Interface replacements in a nanobody against a DUF4286 family protein

The nanobody covers a stretch of β-sheet on a DUF4286 family protein from Bacteroidota, together with one side of a helix and neighbouring loops that carry acidic side chains. All structures and binding outcomes described here are computed, not measured.

Target sequence: MYLYNITYLVSHDIEQDWMRWMKELHVPEMLSTELFTHYRIMRLIEVDQTEGITYAFQFYIEKSVDYKKYISDFAPALRQKAIEKWGDQVVAFRTLMETVQ

Starting binder sequence: AVQLQASGGGFVQPGGSLRLSCAASGFSFKRAILGWFRQAPGKEREFVSYIFRAFDITYYADSVKGRFTISRDNSKNTVYLQMNSLRAEDTATYYCAKLLDPDYYDPDSGNNYWGQGTQVTVSS

Predicted complex (target, then binder):
């Protein structure tokens, strides 16, 4: 089991519009690839919020090959759409994690 | 407007060191992803390093890892590239850039903002 975590720093000016866009358009398009089992949204607390709000969008992936397919086949177009709409008002950092027991 | 000014280039012998500076303005420095690219004569521009200030993350191309160090001066909106153990293949024009995405450092993507470059020449 893998966790694809995307940490977003979102400008205060666009946060409400961005969250609506994420929930109504962007995340549904990601899920339509059928490469993710489910996701969670977390907001970071006790962090510097001067430049915006920090969210973690956590996407769960069953197999490593599904992650590789998402990155190669879908991520470029989806990320480009986000960049074109929001520019530098949103920045993201992405990490892939695997289950350790 | 985004402004990026690289400086500190010069001539150096193999094994030597140089420190490049990039003065930046016109954007939120705290959200910024700032980095260095280089272009050798007859070659395409290539990624060297970036610093992602919001998350205190640095990333390096394999060809420079262990030899180059990117850093920042919080008080001056300035990013540095310390280049040690320089080799002839490091000869290039070095450009400071603002990236919109830490995974999209392809020079041809159209998503990056460039300053004027500074020449680094490594030759005996």
């Amino acid at each position: 089991m893998y966790l694809y975590n995307i940490t977003y720093l979102v400008s205060h000016d666009i946060e409400q519009d961005w969250m609506r866009w994420m929930k109504e358009l962007h995340v549904p398009e990601m899920l339509s690839t059928e490469l993710f089992t489910h996701y969670r949204i977390m907001r970071l607390i006790e962090v510097d919020q001067t430049e915006g709000i920090t969210y973690a969008f956590q996407f769960y992936i069953e197999k490593s090959v599904d992650y590789k397919k998402y990155i190669s086949d879908f991520a470029p177009a989806l990320r480009q759409k986000a960049i074109e709409k929001w520019g530098d008002q949103v920045v993201a950092f992405r990490t892939l994690m695997e289950t350790v027991q | 407007a985004v402004q990026l000014q690289a400086s500190g280039g010069g001539f150096v012998q193999p094994g030597g060191s140089l420190r490049l500076s990039c003065a930046a303005s016109g954007f939120s420095f705290k959200r910024a992803i700032l980095g260095w690219f280089r272009q050798a004569p007859g070659k395409e521009r290539e990624f060297v390093s970036y610093i992602f200030r919001a998350f205190d993350i640095t990333y390096y191309a394999d060809s420079v890892k262990g030899r180059f160090t990117i850093s920042r001066d919080n008080s001056k909106n300035t990013v540095y590239l310390q280049m040690n153990s320089l080799r002839a293949e490091d000869t290039a024009t070095y450009y400071c850039a603002k990236l919109l995405d830490p995974d999209y450092y392809d020079p041809d993507s159209g998503n990056n903002y460039w300053g004027q470059g500074t020449q680094v020449t490594v030759s005996s």

Numbering runs sequentially along each chain and follows no antibody scheme. The binder's CDR1 loop faces target D48 and E51, CDR2 lies on the sheet around target F93, and CDR3 reaches target D88, R94 and the helix bearing R79, Q80 and I83. Each design is made from the running best, initially the starting binder, and all replacements are in the binder.

Design 1. In terms of binding the target, K30R is predicted to leave the binder on par with the running best. In CDR1, K30 forms a salt bridge with target D48 and rests against E51. Arginine keeps the positive charge and the E51 contact but not the bridge, and binder N111 loses contact with target I83. These losses appear to cost little, and the replacement is not adopted.

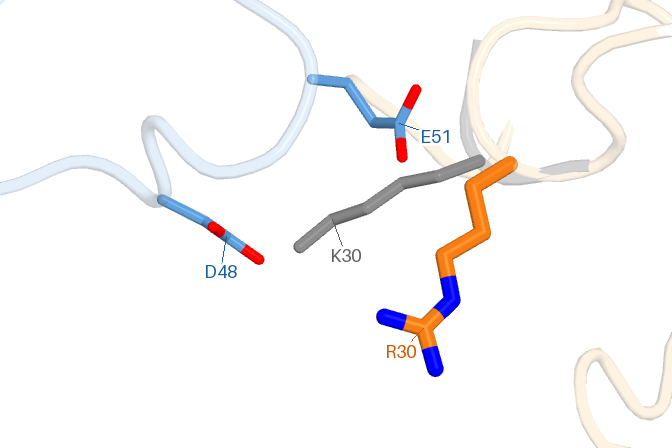
Binder K30R beside target D48 and E51, with the old side chain in gray, the new one in orange and target residues in blue. Here and below, any dashes link polar atoms that lie close in one sampled model; only those that persist from model to model count as bonds in the text.

Design 2. K98N, within CDR3, is predicted to disfavor binding. K98 lies against target D88 and forms a salt bridge with it, which the shorter, neutral asparagine cannot do. That loss is the likely cause, although the variant cannot be placed reliably on the target. K98 stays.

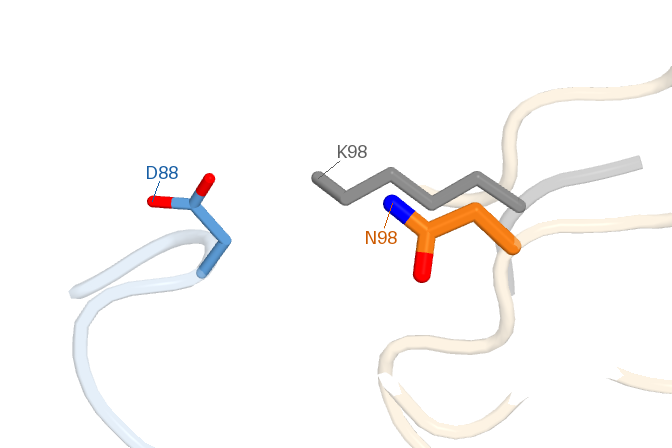
Binder K98N with target D88.

Design 3. In the R31Y and F55Y variant, modelled recognition of the target is far poorer than in the running best. Binder R31 touches target L9, pairs with the charge of E51 and hydrogen-bonds to the backbones of E51 and D88. Binder F55 sits on target T7 and F93. The variant has no dependable pose, so either the lost arginine network or the new hydroxyl at position 55 could be responsible.

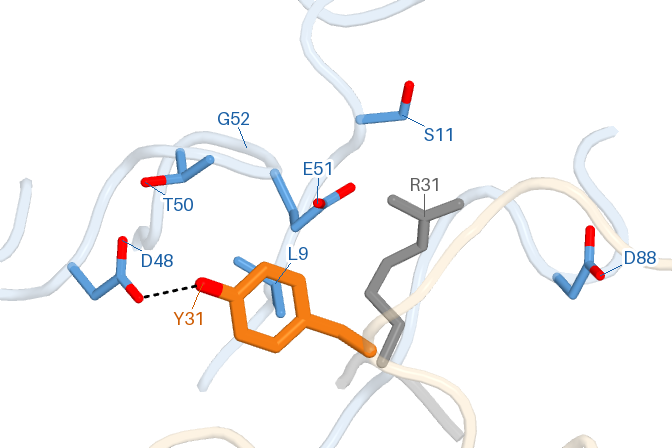
Binder R31Y among target residues including L9, D48, E51 and D88.

Design 4. For predicted binding, F52L with D101N is detrimental. In CDR2, F52 spans target V91, A92 and F93, while D101 in CDR3 forms a salt bridge with target R94. Leucine changes the shape of a hydrophobic contact, and asparagine removes a charge. The new contacts are uncertain, and the two effects cannot be separated.

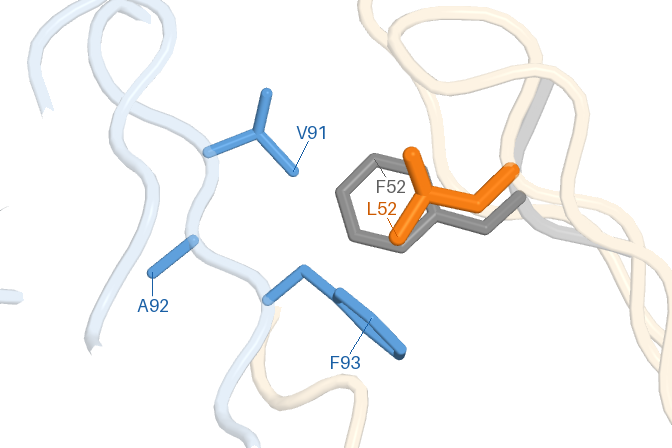
Binder F52L with target V91, A92 and F93.

Design 5. F55P is expected to make the binder far inferior to the running best. Proline offers much less surface than the phenyl ring that covers target T7 and F93, and it constrains the CDR2 backbone. No reliable pose emerges, but this single replacement suggests that the ring, the loop shape or both matter.

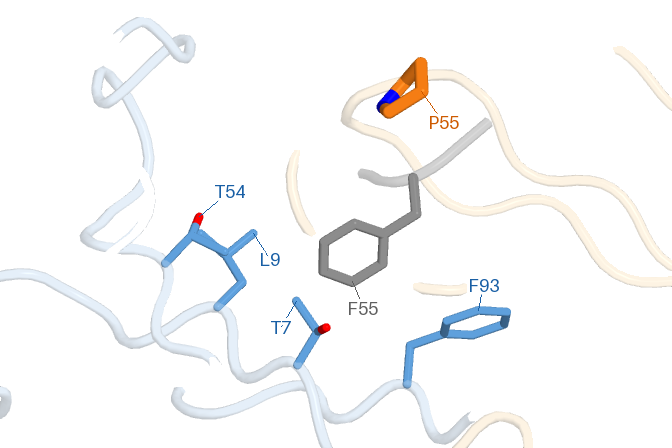
Binder F55P with target T7, L9, T54 and F93.

Design 6. P102D and Y104L, both within CDR3, disfavor binding in the model. Binder P102 touches target A92, and binder Y104 leans on target R79. Aspartate would put a charge beside a nonpolar residue and loosen the loop, while leucine removes an aromatic ring. With the variant's placement unresolved, neither can be singled out.

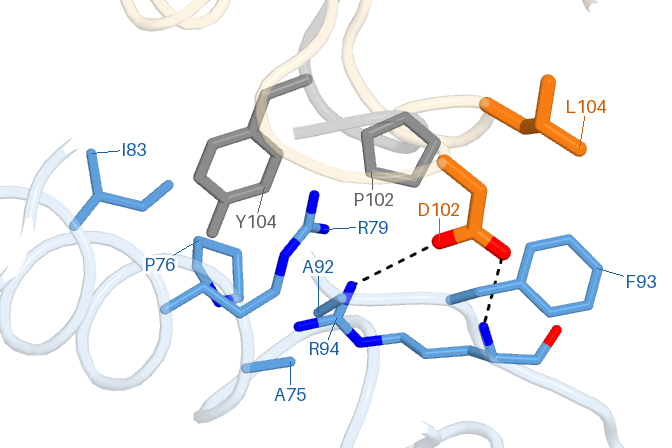
Binder P102D and Y104L with target residues including R79, I83, A92 and R94.

Design 7. In the R31N and L100R variant, predicted recognition is far poorer than in the running best. Asparagine is probably too short to reproduce the bonds from binder R31 to target E51 and D88. Binder L100 lies against target I83 and D88, so arginine there would bring a charge next to the nonpolar I83. Both explanations are inferences, since the new arrangement is undetermined.

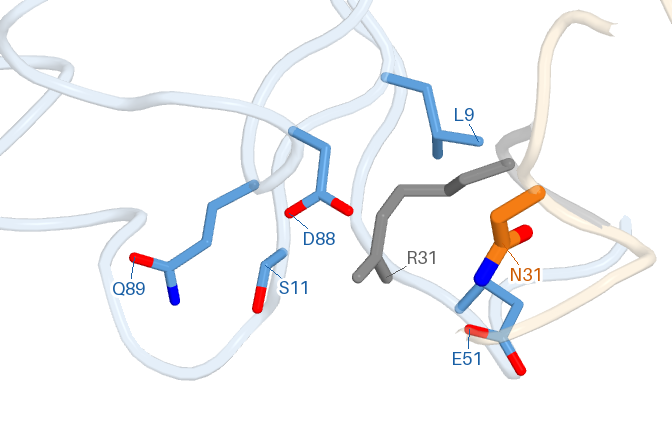
Binder R31N, laid onto the earlier design's pose, with target L9, S11, E51, D88 and Q89.

Design 8. For binding to the target, S28D with K30R is computed to be detrimental. Binder S28 hydrogen-bonds to target E51, and aspartate would set a negative charge beside that carboxylate. The variant yields no trustworthy contacts, but K30R alone is about neutral in design 1, which points to S28D or to its combination with the arginine.

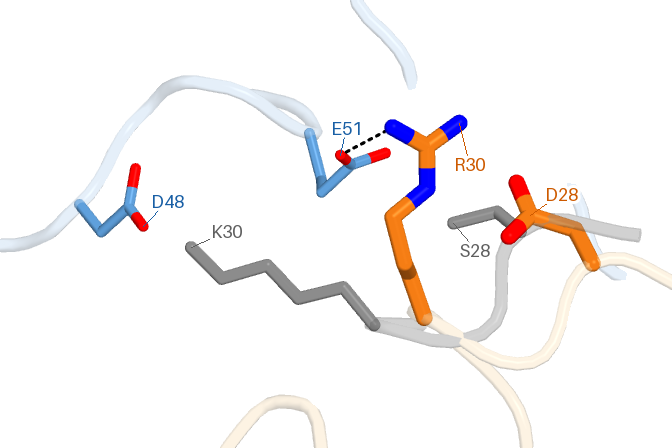
Binder S28D and K30R with target D48 and E51.

Design 9. S28D, R31S and Y104V together are predicted to make the binder far inferior to the running best. Binder S28 and R31 both engage target E51, so the first two replacements plausibly turn attraction to this loop into repulsion. Valine also shortens the side chain that meets target R79. No pose is firm enough to test these ideas, and the starting binder remains the running best.

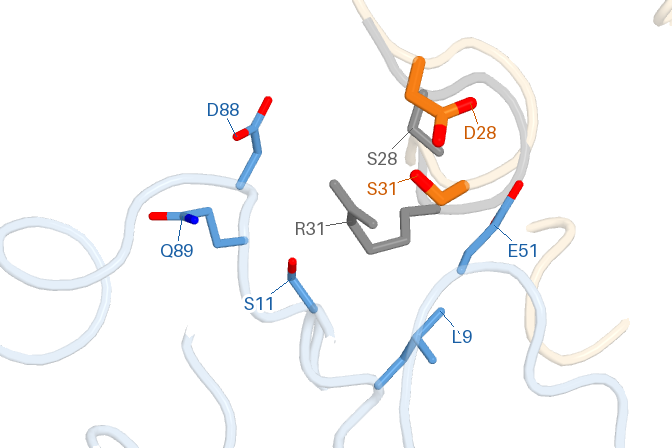
Binder S28D and R31S with target L9, S11, E51, D88 and Q89.

Design 10. F52I in CDR2 and G110P in CDR3 strongly favor predicted binding, and both are carried forward. Where F52 covers target V91, A92 and F93, isoleucine touches only F93. Position 110 makes no lasting target contact before or after. Elsewhere, binder R31 gains contact with target S11 and Q89, including a hydrogen bond to Q89. The smaller residue may let the binder settle differently, or proline may stiffen CDR3, but neither replacement is tested alone.

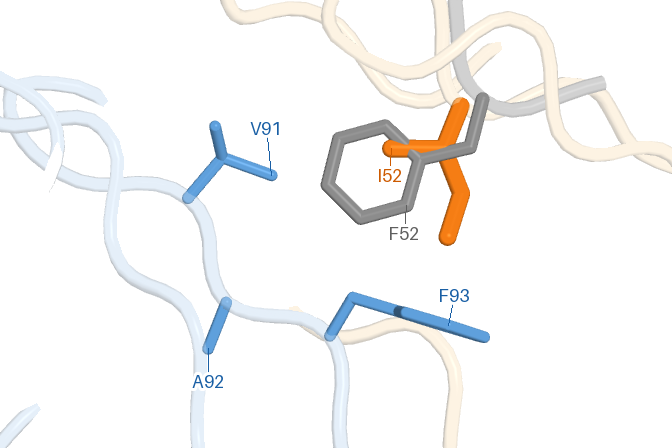
Binder F52I with target V91, A92 and F93.

Design 11. In the K30R and Y105G variant, computed recognition is poorer than in the running best. There, binder K30 touches target L9 and E51 and pairs with D48, whereas arginine retains only E51. Position 105 has no stable target contact in either form, yet hydrogen bonds vanish from binder R31 to target Q89 and from binder Y104 to the backbone of target P76. A more flexible CDR3 may contribute.

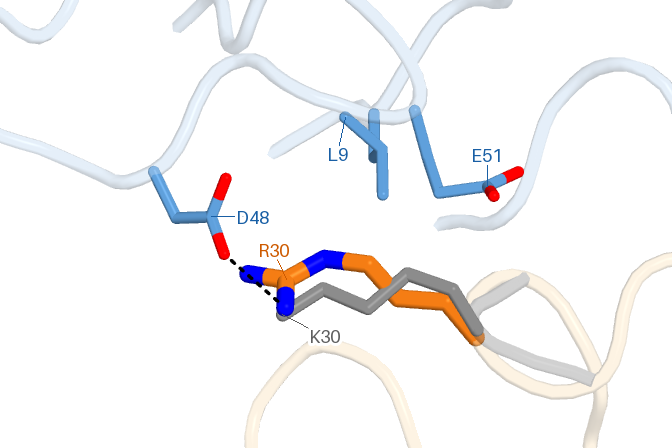
Binder K30R with target L9, D48 and E51.

Design 12. For modelled binding, the combination of I33F, Y104D and N111I is highly detrimental. Binder I33 rests on target V91, binder Y104 meets target P76, R79 and I83, and binder N111 hydrogen-bonds to target Q80. Phenylalanine may crowd the sheet, aspartate lacks the tyrosine ring, and isoleucine cannot make the side-chain hydrogen bond. Without a credible pose, their shares are unknown.

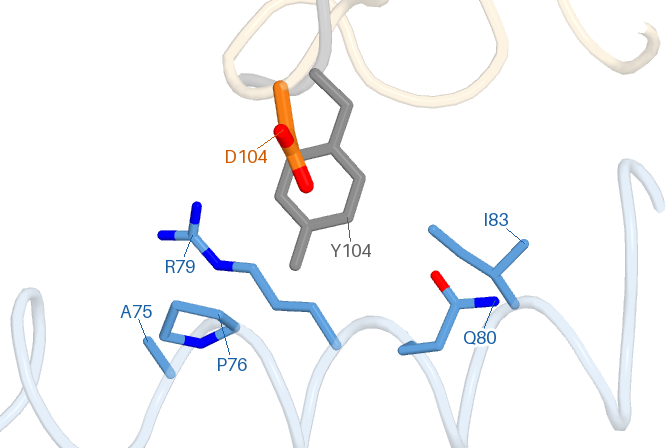
Binder Y104D with target A75, P76, R79, Q80 and I83.

Design 13. Y104N and Y105P are expected to leave the binder on par with the running best, which is retained. Asparagine gives up the contacts of Y104 with target P76, R79 and I83, and position 105 still has no regular partner. Binder R31 also loses its hydrogen bond to target Q89, and binder D101 its salt bridge to target R94. The contacts do not explain the even result, but Y104 appears dispensable.

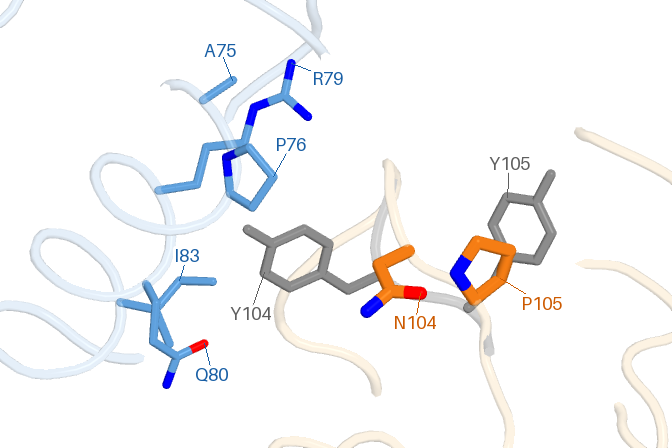
Binder Y104N and Y105P with target residues including P76, R79 and I83.

Design 14. F55Y, D101N and D103W strongly disfavor binding in the model. Binder D101 and D103 both form salt bridges with target R94, and D103 also pairs with target R79, so the replacements strip the negative charge facing these arginines. Tyrosine adds a hydroxyl where binder F55 meets target T7, L9 and F93. The variant's position is uncertain, and any of these changes may contribute.

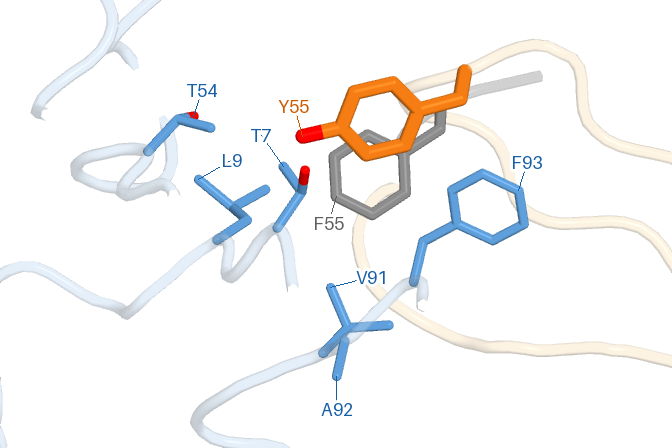
Binder F55Y, laid onto the earlier design's pose, with target residues including T7, L9 and F93.

Design 15. In the A54R variant, predicted recognition is far poorer than in the running best. Binder A54, in CDR2, only grazes target L9 and V91. The variant cannot be positioned with confidence, but a long, charged side chain probably fits badly against this hydrophobic patch. A residue with little contact may still need to be small.

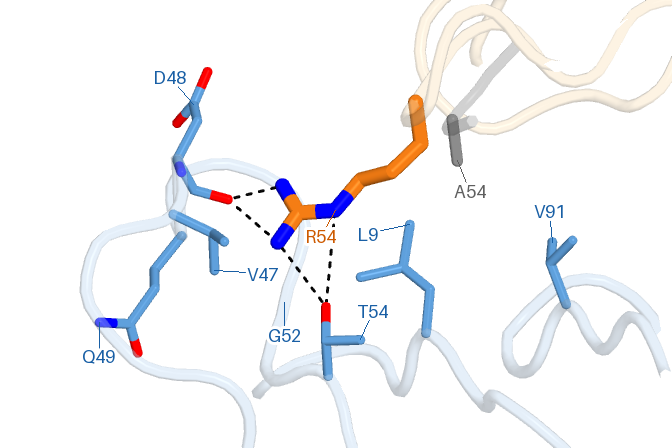
Binder A54R with target residues including L9, D48, T54 and V91.

Design 16. For predicted binding, the combination of K30R, Y104D and Y105T is beneficial, and it becomes the running best. Binder R30 loses target L9 but keeps E51 and, this time, the salt bridge to D48. Neither D104 nor T105 holds a target contact, so the hold of Y104 on the helix is lost. The contacts do not account for the gain. The result does suggest that Y104D alone is not behind the decline in design 12.

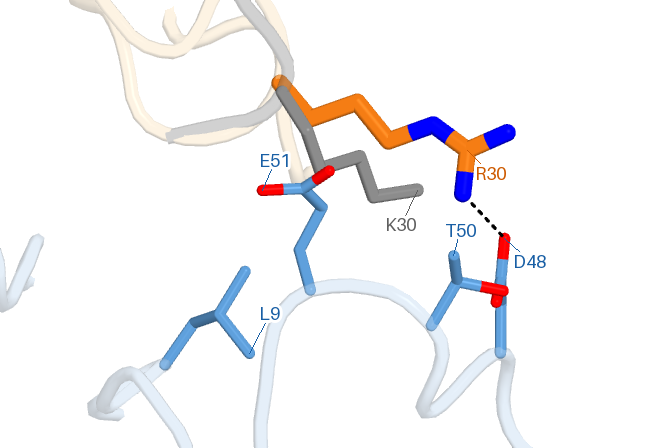
Binder K30R with target L9, D48, T50 and E51.

Design 17. D101E and N111D are computed to make the binder far inferior to the running best. Glutamate keeps the salt bridge to target R94 and adds one to R79. Binder N111 hydrogen-bonds to target Q80 and lies against I83, but aspartate only brushes them. Binder F55 gains target V91, while binder R31 loses target S11. The weakened helix contact is one possible cause, and the added salt bridge evidently does not ensure a better design.

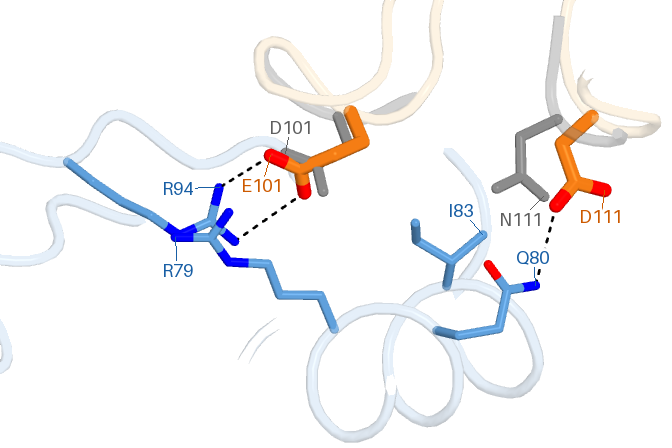
Binder D101E and N111D with target R79, Q80, I83 and R94.

Design 18. R53I, within CDR2, strongly favors modelled binding and is carried forward. Neither side chain makes a persistent target contact, but binder R31 now rests against target E51, and binder P102 against target A92. The effect is presumably indirect, perhaps through a β-branched residue steadying the loop that presents I52 and F55.

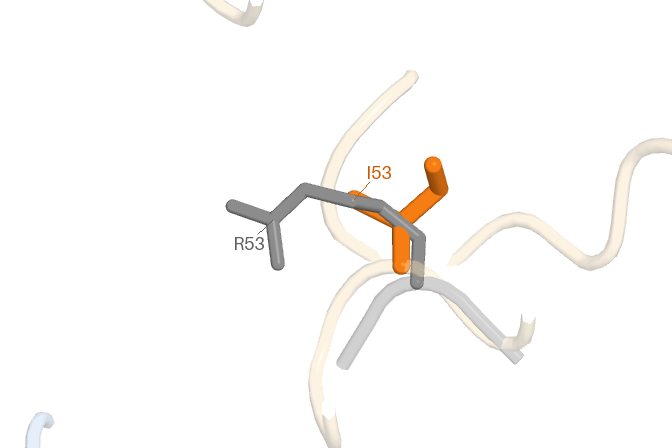
Binder R53I, with no target residue near enough to be drawn.

Design 19. In the F27H, R31N and K98R variant, predicted recognition is far poorer than in the running best. Histidine loses the marginal contact of F27 with target D88. Asparagine only skims the site where R31 bonds to target E51 and D88. Arginine at position 98 keeps the charge of lysine but loses the salt bridge to target D88. The losses at positions 31 and 98 are the likeliest causes.

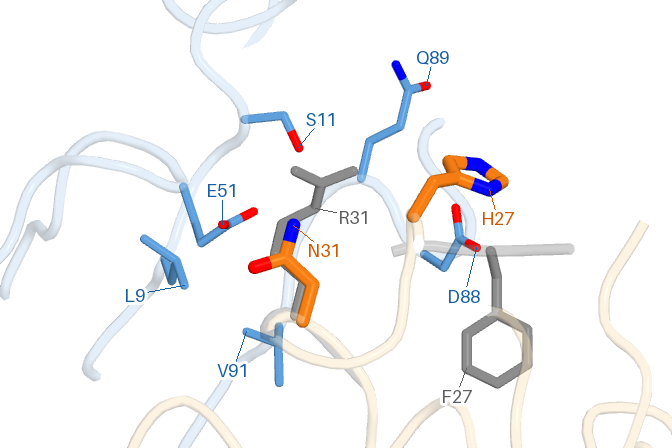
Binder R31N and F27H with target residues including S11, E51, D88 and Q89.

The best design overall is design 18, which carries K30R, F52I, R53I, Y104D, Y105T and G110P. It is predicted to bind far better than the starting binder, and its interface is modelled with confidence.

Final binder sequence: AVQLQASGGGFVQPGGSLRLSCAASGFSFRRAILGWFRQAPGKEREFVSYIIIAFDITYYADSVKGRFTISRDNSKNTVYLQMNSLRAEDTATYYCAKLLDPDDTDPDSPNNYWGQGTQVTVSS

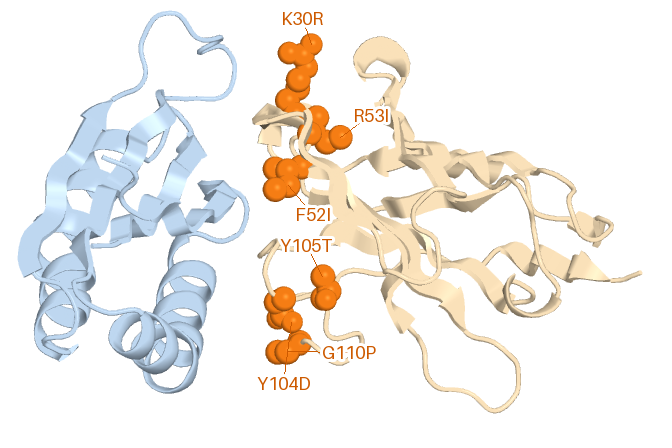
The final complex, with the target in pale blue, the binder in pale orange and side chains that differ from the start as orange spheres.

Against the target's acidic loops, the predictions favor positive charges and hydrogen-bond donors on the binder: R31 for target E51 and the D88 backbone, K98 for the D88 side chain, S28 for E51, and lysine or arginine at position 30 near D48. Over the sheet around target V91 and F93, they favor hydrophobic binder residues, namely I33, I52, F55 and I57, with a small residue at position 54. In CDR3, the favored design keeps D101 and D103 against target R94, P102 on target A92, L100 on target I83, and the neutral amide of N111 at target Q80.

Away from direct contact, the predictions favor isoleucine at binder position 53 and, together with I52, proline at 110, while positions 104 and 105 need not be aromatic. They disfavor arginine at 54, proline at 55 and asparagine at 98. Every design that replaces R31, D101 or N111, or introduces D28 or Y55, is also predicted to bind less well, although those replacements appear only in combination with others.